A lone tryptophan sits on a helix at the binding site of our target, a winged helix-turn-helix transcriptional regulator from the Terrabacteria group, amid leucines, arginines and aspartates. The binder is a nanobody, and both chains are numbered sequentially, without an antibody scheme. Every structure and binding effect here is computed, not measured.

Target sequence: MGANANAESAAAVVDRGLRALADGNRRAILAAVRDEPRAVGELAGTLALSQQVVSHHLRVLRDAELVEETRDGTRHLFAVRTDGLVAVRDYLDRFWPTHLARLKAAVEGGARNRGGDPAHEHGDGDASAGRGHPRA

Starting nanobody: EVQLVESGGGLVQPGGSLTLSCAASGSTFLLILMAWYRQAPGKKRELVAGINRSGNAQYMDSVKGRFTISRDNAKNSVYLQMNSLRAEDTAVYYCAAIDLLRLDFEVSYWGQGTLVTVSS

In silico complex, binder last:
Amino acid sequence: MGANANAESAAAVVDRGLRALADGNRRAILAAVRDEPRAVGELAGTLALSQQVVSHHLRVLRDAELVEETRDGTRHLFAVRTDGLVAVRDYLDRFWPTHLARLKAAVEGGARNRGGDPAHEHGDGDASAGRGHPRA
Amino acid sequence: EVQLVESGGGLVQPGGSLTLSCAASGSTFLLILMAWYRQAPGKKRELVAGINRSGNAQYMDSVKGRFTISRDNAKNSVYLQMNSLRAEDTAVYYCAAIDLLRLDFEVSYWGQGTLVTVSS
């Protein structure tokens, strides 16, 4: 029995995670740390962002419990927190199976070969996640 | 990174059955949707069936009632049971996965494919 100190319902935790994932730069950061921890400087270089912007995004991700900071000697590294992401994944799972047309469209988009600009396709204007429109 | 490996393809007579398997490895905890696609010679790759983590499945009309998709989250595997096979089911079958970080429903990972041939 986990006592969230009257602090947050499970819905509030998931809501903060969803808001954190709505930003394309934050999704890019999560993708970059998915398999191994990375430092702010590495992320800034990879994403072509200032270290200040990356640090801000990491703070939002950490507050949403999607990343955690670890130390490797003098380096401060950031890694994904699987528990936080699993919670969001499981919440969203309830909405995805109603979108057969989107699954069909994924092939049409993929067939167009998206080997272009990596900075790029972060779901701006996408009608999916975060909006919570449970379509019948 | 996630890797998908298909198996189970082969030569089968019309009316026959075949089970395809797809094993996922790597950081699979972010996978939300898994699907089977197929590509017949000279045609575009097309969706066959998809399934979410809870086991809710959806099928294209051309295979509904003949094919069954299922998944085993503990084994990180997805399966396609194909019954009453027809010549038009001949294709390379691809396993596909959609990742939580891809909120636009674009396929994040493709397998290499497994060939199914239904000889008439």
């Amino acid at each position: 029995m986990g006592a969230n100190a009257n602090a947050e319902s499970a819905a509030a935790v998931v809501d903060r995670g969803l808001r954190a994932l709505a930003d394309g730069n934050r999704r890019a950061i999560l993708a970059a740390v998915r398999d191994e921890p990375r430092a702010v400087g590495e992320l800034a270089g990879t994403l072509a962002l200032s270290q200040q912007v990356v640090s801000h995004h990491l703070r939002v991700l950490r507050d949403a419990e999607l990343v955690e900071e670890t130390r490797d000697g003098t380096r401060h590294l950031f890694a994904v927190r699987t528990d936080g992401l699993v919670a969001v994944r499981d919440y969203l799972d309830r909405f995805w199976p109603t979108h057969l047309a989107r699954l069909k469209a994924a092939v049409e988009g993929g067939a167009r070969n998206r080997g272009g600009d990596p900075a790029h396709e972060h779901g701006d204007g996408d009608a999916s996640a975060g909006r919570g429109h449970p379509r019948a | 990174e996630v890797q998908l490996v298909e198996s189970g393809g082969g030569l089968v007579q019309p009316g026959g059955s075949l089970t395809l398997s797809c094993a996922a490895s790597g950081s699979t905890f972010l996978l939300i949707l898994m699907a089977w696609y197929r590509q017949a010679p000279g045609k575009k790759r097309e969706l066959v069936a998809g399934i979410n983590r809870s086991g809710n499945a959806q099928y294209m009309d051309s295979v509904k009632g003949r094919f069954t998709i299922s998944r085993d989250n503990a084994k990180n595997s997805v399966y396609l049971q194909m019954n009453s096979l027809r010549a038009e089911d001949t294709a390379v079958y691809y396993c596909a996965a959609i990742d939580l970080l891809r909120l636009d429903f674009e396929v994040s990972y493709w397998g290499q494919g497994t060939l199914v041939t239904v000889s008439s």

At the start, the binder's first loop, CDR1, reaches target Arg34, Leu85 and Arg89. CDR2 hydrogen-bonds to target Asp93, and both CDR1 and CDR3 touch that tryptophan, Trp96. Each variant is made from the incumbent, the best binder so far.

Problem: Would glutamine 58 to glycine, with arginine 102 to proline, disrupt binding?

Solution: No, predicted binding improves, and both mutations stay. In CDR2, glycine gives up glutamine's hydrogen bond and most of its packing with target Leu100. In CDR3, proline removes a positive charge near target Arg114 and grazes target Arg27 and Ala31 as the pose shifts. Relief of repulsion may outweigh the lost contacts, though neither mutation is tested alone.

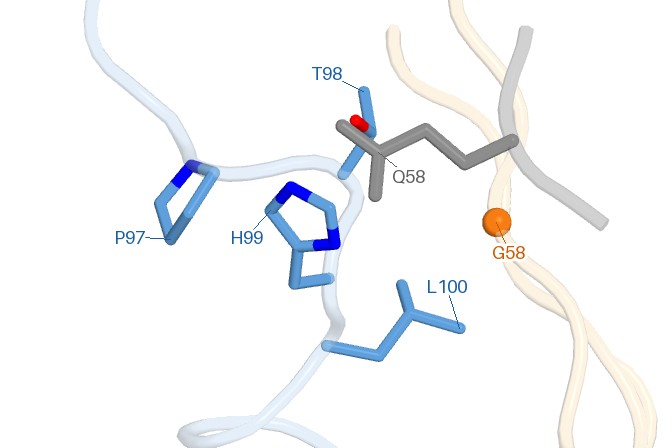
Glutamine 58 to glycine, with the old side chain gray, the new orange, and target residues, including His99 and Leu100, blue. Each close-up shows one of several predicted models, with close polar atoms joined by dashes; a bond that most other predictions lack is treated as absent in the text.

Problem: Do leucine 30 to histidine, leucine 100 to asparagine, aspartate 104 to glutamate and glutamate 106 to serine help or harm?

Solution: They harm predicted binding greatly, leaving no reliable pose. The incumbent's Leu30 rests against target Arg34 and Leu85, and its Leu100 against target Arg89, while the other two residues make little contact. Making the leucines polar plausibly costs that packing.

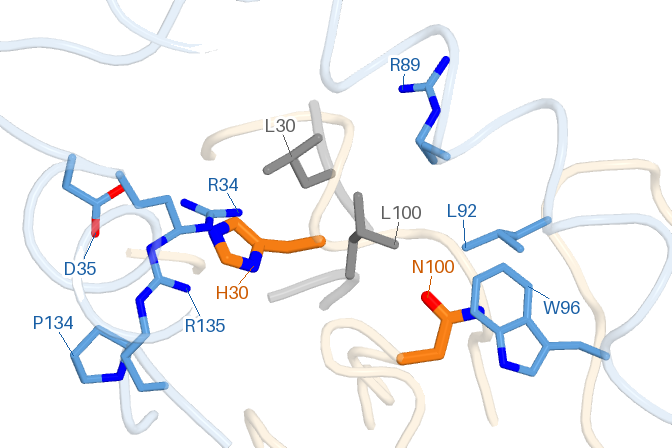
Leucine 30 to histidine and leucine 100 to asparagine, overlaid on the earlier pose near target Arg34 and Arg89.

Problem: Good or bad for binding: serine 27 to arginine, with leucine 103 to methionine?

Solution: Good, by prediction, and this becomes the incumbent. The CDR1 arginine trades serine's hydrogen bonds with the side chains of target Arg34 and Asp35 for another to the former's backbone and packing against the latter, despite the nearby like charge. In CDR3, flexible methionine keeps leucine's contact with target Arg27 and also reaches target Leu21. Either change could explain the gain.

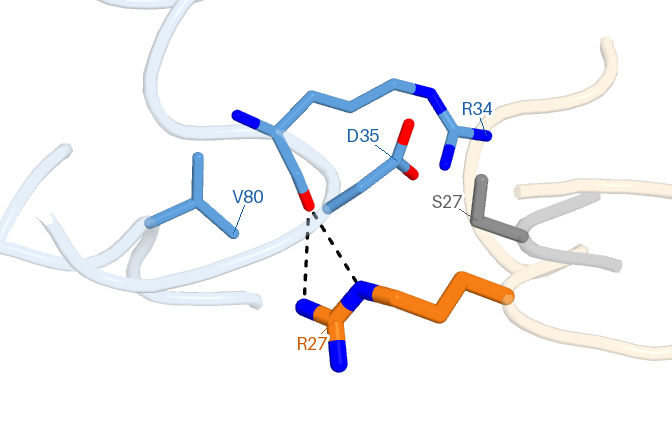
Serine 27 to arginine beside target Arg34, Asp35 and Val80.

Problem: True or false: phenylalanine 29 to glutamate, leucine 33 to isoleucine, glycine 58 to glutamate and tyrosine 109 to tryptophan would boost affinity?

Solution: True, predicted affinity rises, and all four are carried forward. Binder Glu58 now lies against target Leu100, and binder Trp109 against target Arg34, where their predecessors hardly reach. A broad aromatic ring suits arginine's flat, charged end. These gains may offset the losses in CDR1, where position 29 releases target Val80 and Thr82 but keeps its backbone bond to target Arg89, and position 33 releases target His99.

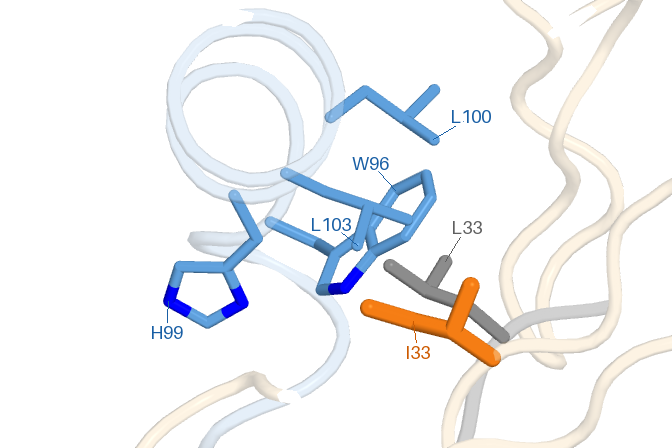
Leucine 33 to isoleucine among target Trp96, His99, Leu100 and Leu103.

Problem: Is binding better or worse after isoleucine 33 to valine, arginine 53 to serine, serine 54 to phenylalanine and leucine 100 to tyrosine?

Solution: Far worse, the prediction says, with no dependable pose. In the incumbent, Arg53 forms a salt bridge with target Asp90, and Ser54 hydrogen-bonds to target Asp93; the new side chains cannot reproduce that pairing. Valine also offers less to target Trp96, and tyrosine may crowd target Leu85 and Arg89. The causes cannot be separated.

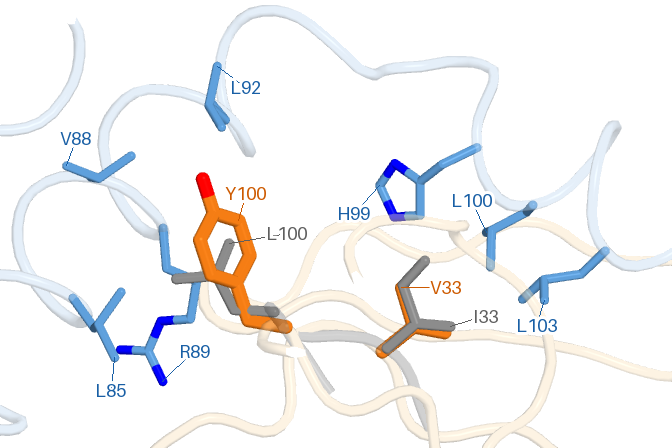
Leucine 100 to tyrosine and isoleucine 33 to valine, with target Leu85, Arg89 and Leu103.

Problem: Would glutamate 58 to leucine, with phenylalanine 105 to glutamate, disrupt binding?

Solution: Yes, modelled binding suffers badly. Leucine keeps the contact with target Leu100. The CDR3 glutamate replaces ring packing against target His99 with a hydrogen bond and adds a salt bridge to target Arg102. These contacts look favorable and do not explain the drop.

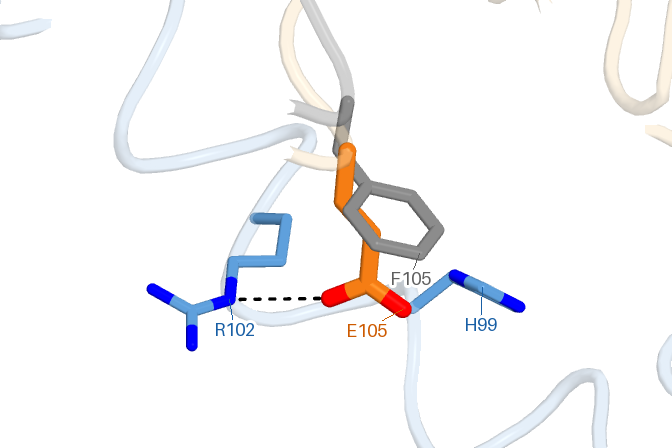
Phenylalanine 105 to glutamate beside target His99 and Arg102.

Problem: Plainly, do leucine 31 to isoleucine and serine 108 to arginine help or harm?

Solution: Neither, really: predicted binding is similar, so the incumbent stays. Either residue at binder position 31 only brushes the target. The CDR3 arginine swaps serine's hydrogen bond to target Arg131 for one to the backbone of target Ala31, while nearing the like charge of target Arg114. Gains and losses may cancel.

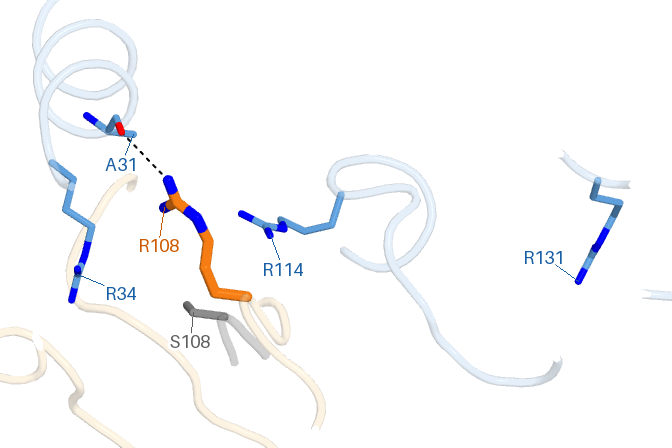
Serine 108 to arginine, with target Ala31, Arg114 and Arg131.

Problem: Good or bad: isoleucine 33 to leucine, with leucine 101 to glutamine?

Solution: Very bad for predicted binding, and no convincing pose emerges. Earlier incumbents accommodate leucine at 33, so suspicion falls on CDR3. There, Leu101 nestles against target Leu30, Ala31 and Leu85, a nonpolar patch likely to suit glutamine's amide poorly.

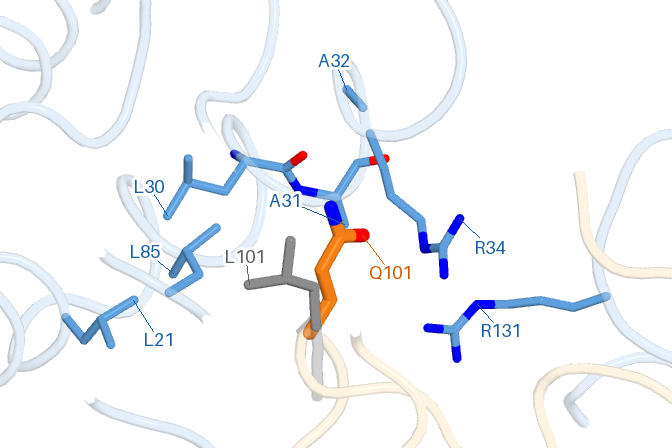
Leucine 101 to glutamine, overlaid on the earlier pose near target Leu30, Ala31 and Leu85.

Problem: True or false: arginine 27 to serine, glutamate 29 to phenylalanine, proline 102 to aspartate and tryptophan 109 to tyrosine would raise affinity?

Solution: False; computed affinity falls steeply. Three mutations restore starting residues and familiar contacts, including phenylalanine's with target Val80, Thr82 and Leu85. The newcomer, aspartate, loses proline's hold on target Arg27 and Ala31, and neighboring CDR3 leucines leave target Leu85. A loosened CDR3 may be responsible.

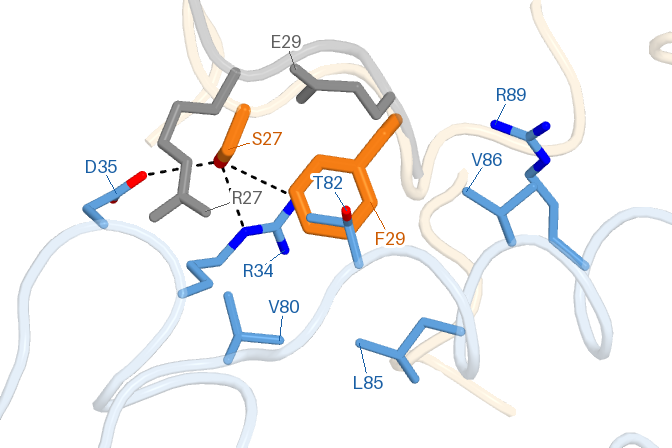
Arginine 27 to serine and glutamate 29 to phenylalanine, with target Arg34, Val80 and Leu85.

Problem: Would the nanobody bind better or worse after glycine 50 to phenylalanine and asparagine 52 to methionine?

Solution: Much worse, as modelled. Phenylalanine adds packing with target Leu100, Leu103 and Lys104, but methionine loses asparagine's hydrogen bond to the backbone of target Asp93. That loss, or extra CDR2 bulk shifting the pose, may outweigh the added contact.

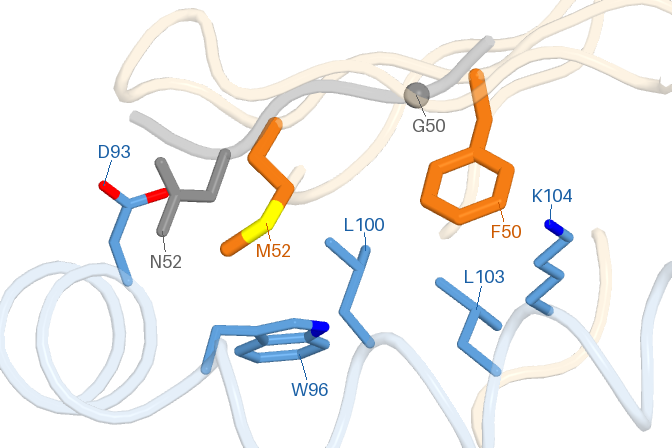
Glycine 50 to phenylalanine and asparagine 52 to methionine, with target Asp93, Trp96 and Leu100.

Problem: Would tyrosine 59 to aspartate, with serine 108 to tryptophan, disrupt binding?

Solution: Yes, severely, by prediction. Binder position 59 has no lasting target contact either way. Tryptophan loses serine's bond to target Arg131, but so does the tolerated arginine. More telling, perhaps, is that binder Pro102 parts from target Arg27 in the shifted pose.

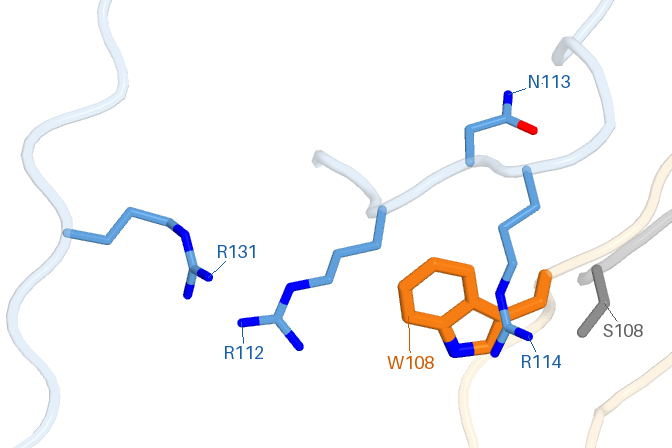
Serine 108 to tryptophan near target Arg114 and Arg131.

Problem: Do asparagine 52 to methionine and serine 54 to arginine help or harm?

Solution: They do great harm to expected binding. Arginine might seem a natural partner for target Asp93, yet it merely leans on it. Binder positions 52, 53 and 54 all lose their hydrogen bonds to that aspartate, suggesting that short, well-placed polar groups matter more here than opposite charge.

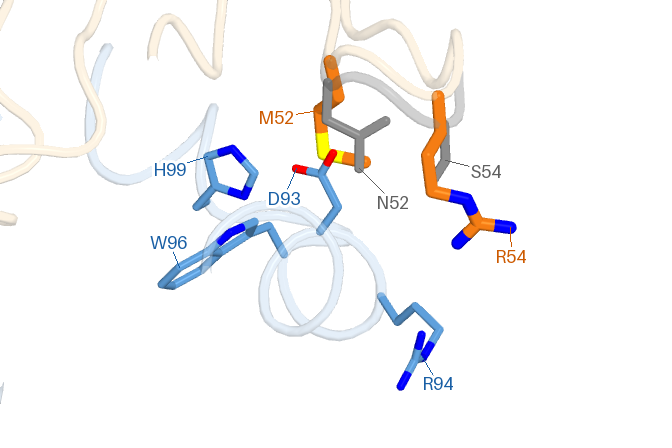
Asparagine 52 to methionine and serine 54 to arginine, with target Asp93, Trp96 and His99.

Problem: Good or bad for binding: asparagine 52 to aspartate, with serine 108 to leucine?

Solution: Very bad, computationally, with no trustworthy pose. Aspartate matches asparagine's size but cannot donate its hydrogen bond, and would put a negative charge beside target Asp93. That seems the likelier cause, although leucine also cannot make serine's bond to target Arg131.

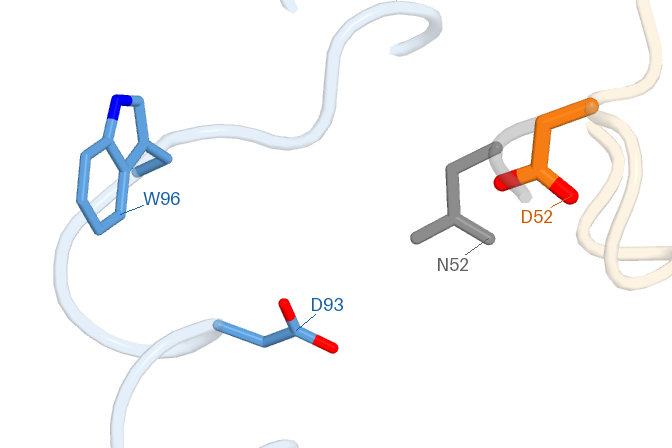
Asparagine 52 to aspartate beside target Asp93 and Trp96.

Problem: True or false: leucine 30 to tyrosine, glutamate 58 to isoleucine, methionine 103 to glutamate and tryptophan 109 to glutamate would boost affinity?

Solution: False; predicted affinity drops sharply, and the pose is uncertain. The outgoing residues lie against target Leu85, Leu100, Leu21 and Arg34, respectively. The new glutamates could attract target Arg27 and Arg34, but charge may be a poor substitute for packing.

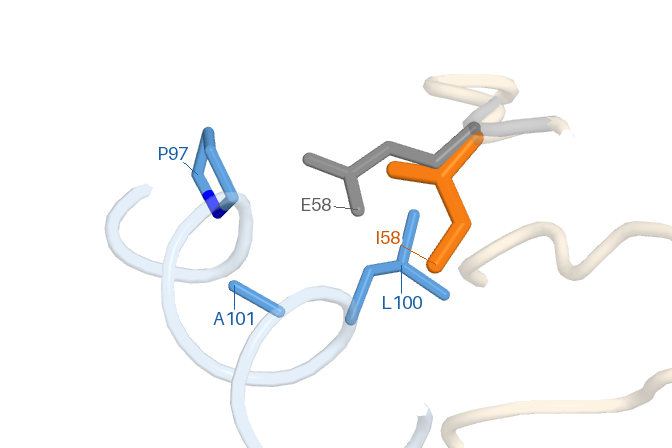
Glutamate 58 to isoleucine, overlaid on the earlier pose near target Pro97, Leu100 and Ala101.

Problem: Is binding better or worse after arginine 27 to lysine and isoleucine 32 to aspartate?

Solution: Far worse in the prediction, with no settled pose. Lysine keeps the charge, though perhaps not arginine's bond to the backbone of target Arg34. Aspartate, the more drastic change, removes a hydrophobic side chain lying along target Arg89. Either could contribute.

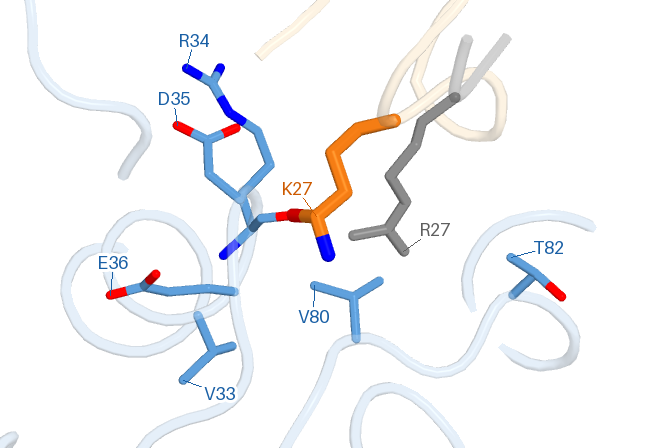
Arginine 27 to lysine near target Arg34, Asp35 and Glu36.

Problem: Would proline 102 to alanine, with tryptophan 109 to tyrosine, disrupt binding?

Solution: Yes, predicted binding is much weaker. Alanine loses proline's contacts with target Arg27 and Ala31, and tyrosine engages target Asp35 instead of Arg34. Binder Leu101 and Met103 also slip from target Ala31 and Leu21, respectively, suggesting that proline's ring may brace the loop.

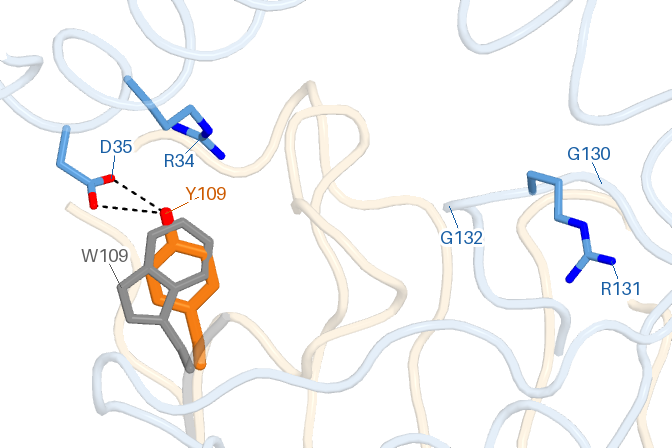
Tryptophan 109 to tyrosine, with target Arg34, Asp35 and Arg131.

The best design is therefore the fourth variant, predicted to bind far better than the start. It carries Arg27, Glu29, Ile33, Glu58, Pro102, Met103 and Trp109.

Final nanobody: EVQLVESGGGLVQPGGSLTLSCAASGRTELLIIMAWYRQAPGKKRELVAGINRSGNAEYMDSVKGRFTISRDNAKNSVYLQMNSLRAEDTAVYYCAAIDLLPMDFEVSWWGQGTLVTVSS

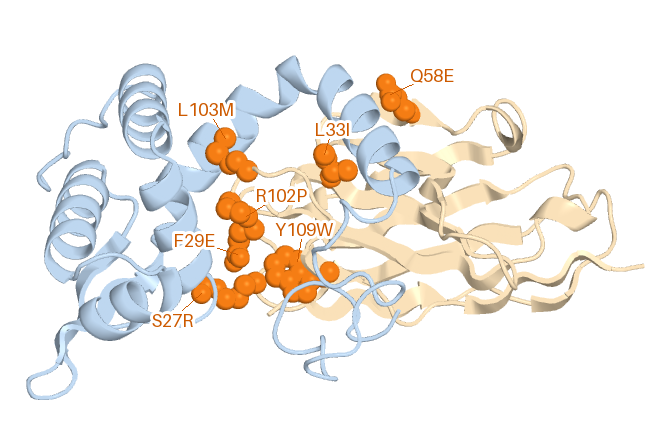
The final complex, with the target pale blue, the binder pale orange, and side chains that differ from the start as orange spheres.

What does this target want? Because mutations come in groups, each preference is an inference. The predictions favor a nonpolar CDR3 stretch, Leu100, Leu101, Pro102 and Met103, against target Leu21, Arg27, Leu30, Ala31 and Leu85. They favor binder Asp99 and Trp109 meeting target Arg34 with a salt bridge and a broad ring, and aliphatic side chains at binder positions 30, 32 and 33 against target Leu85, Arg89 and Trp96. In CDR2, they favor small, neutral hydrogen-bonding residues, Asn52 and Ser54, at target Asp93, with binder Arg53 bridging to target Asp90.

They disfavor bulk at binder positions 52 and 54, negative charge at 52, polar replacements in the CDR3 stretch, and exchanging a well-packed side chain for an acid simply because a target arginine is near.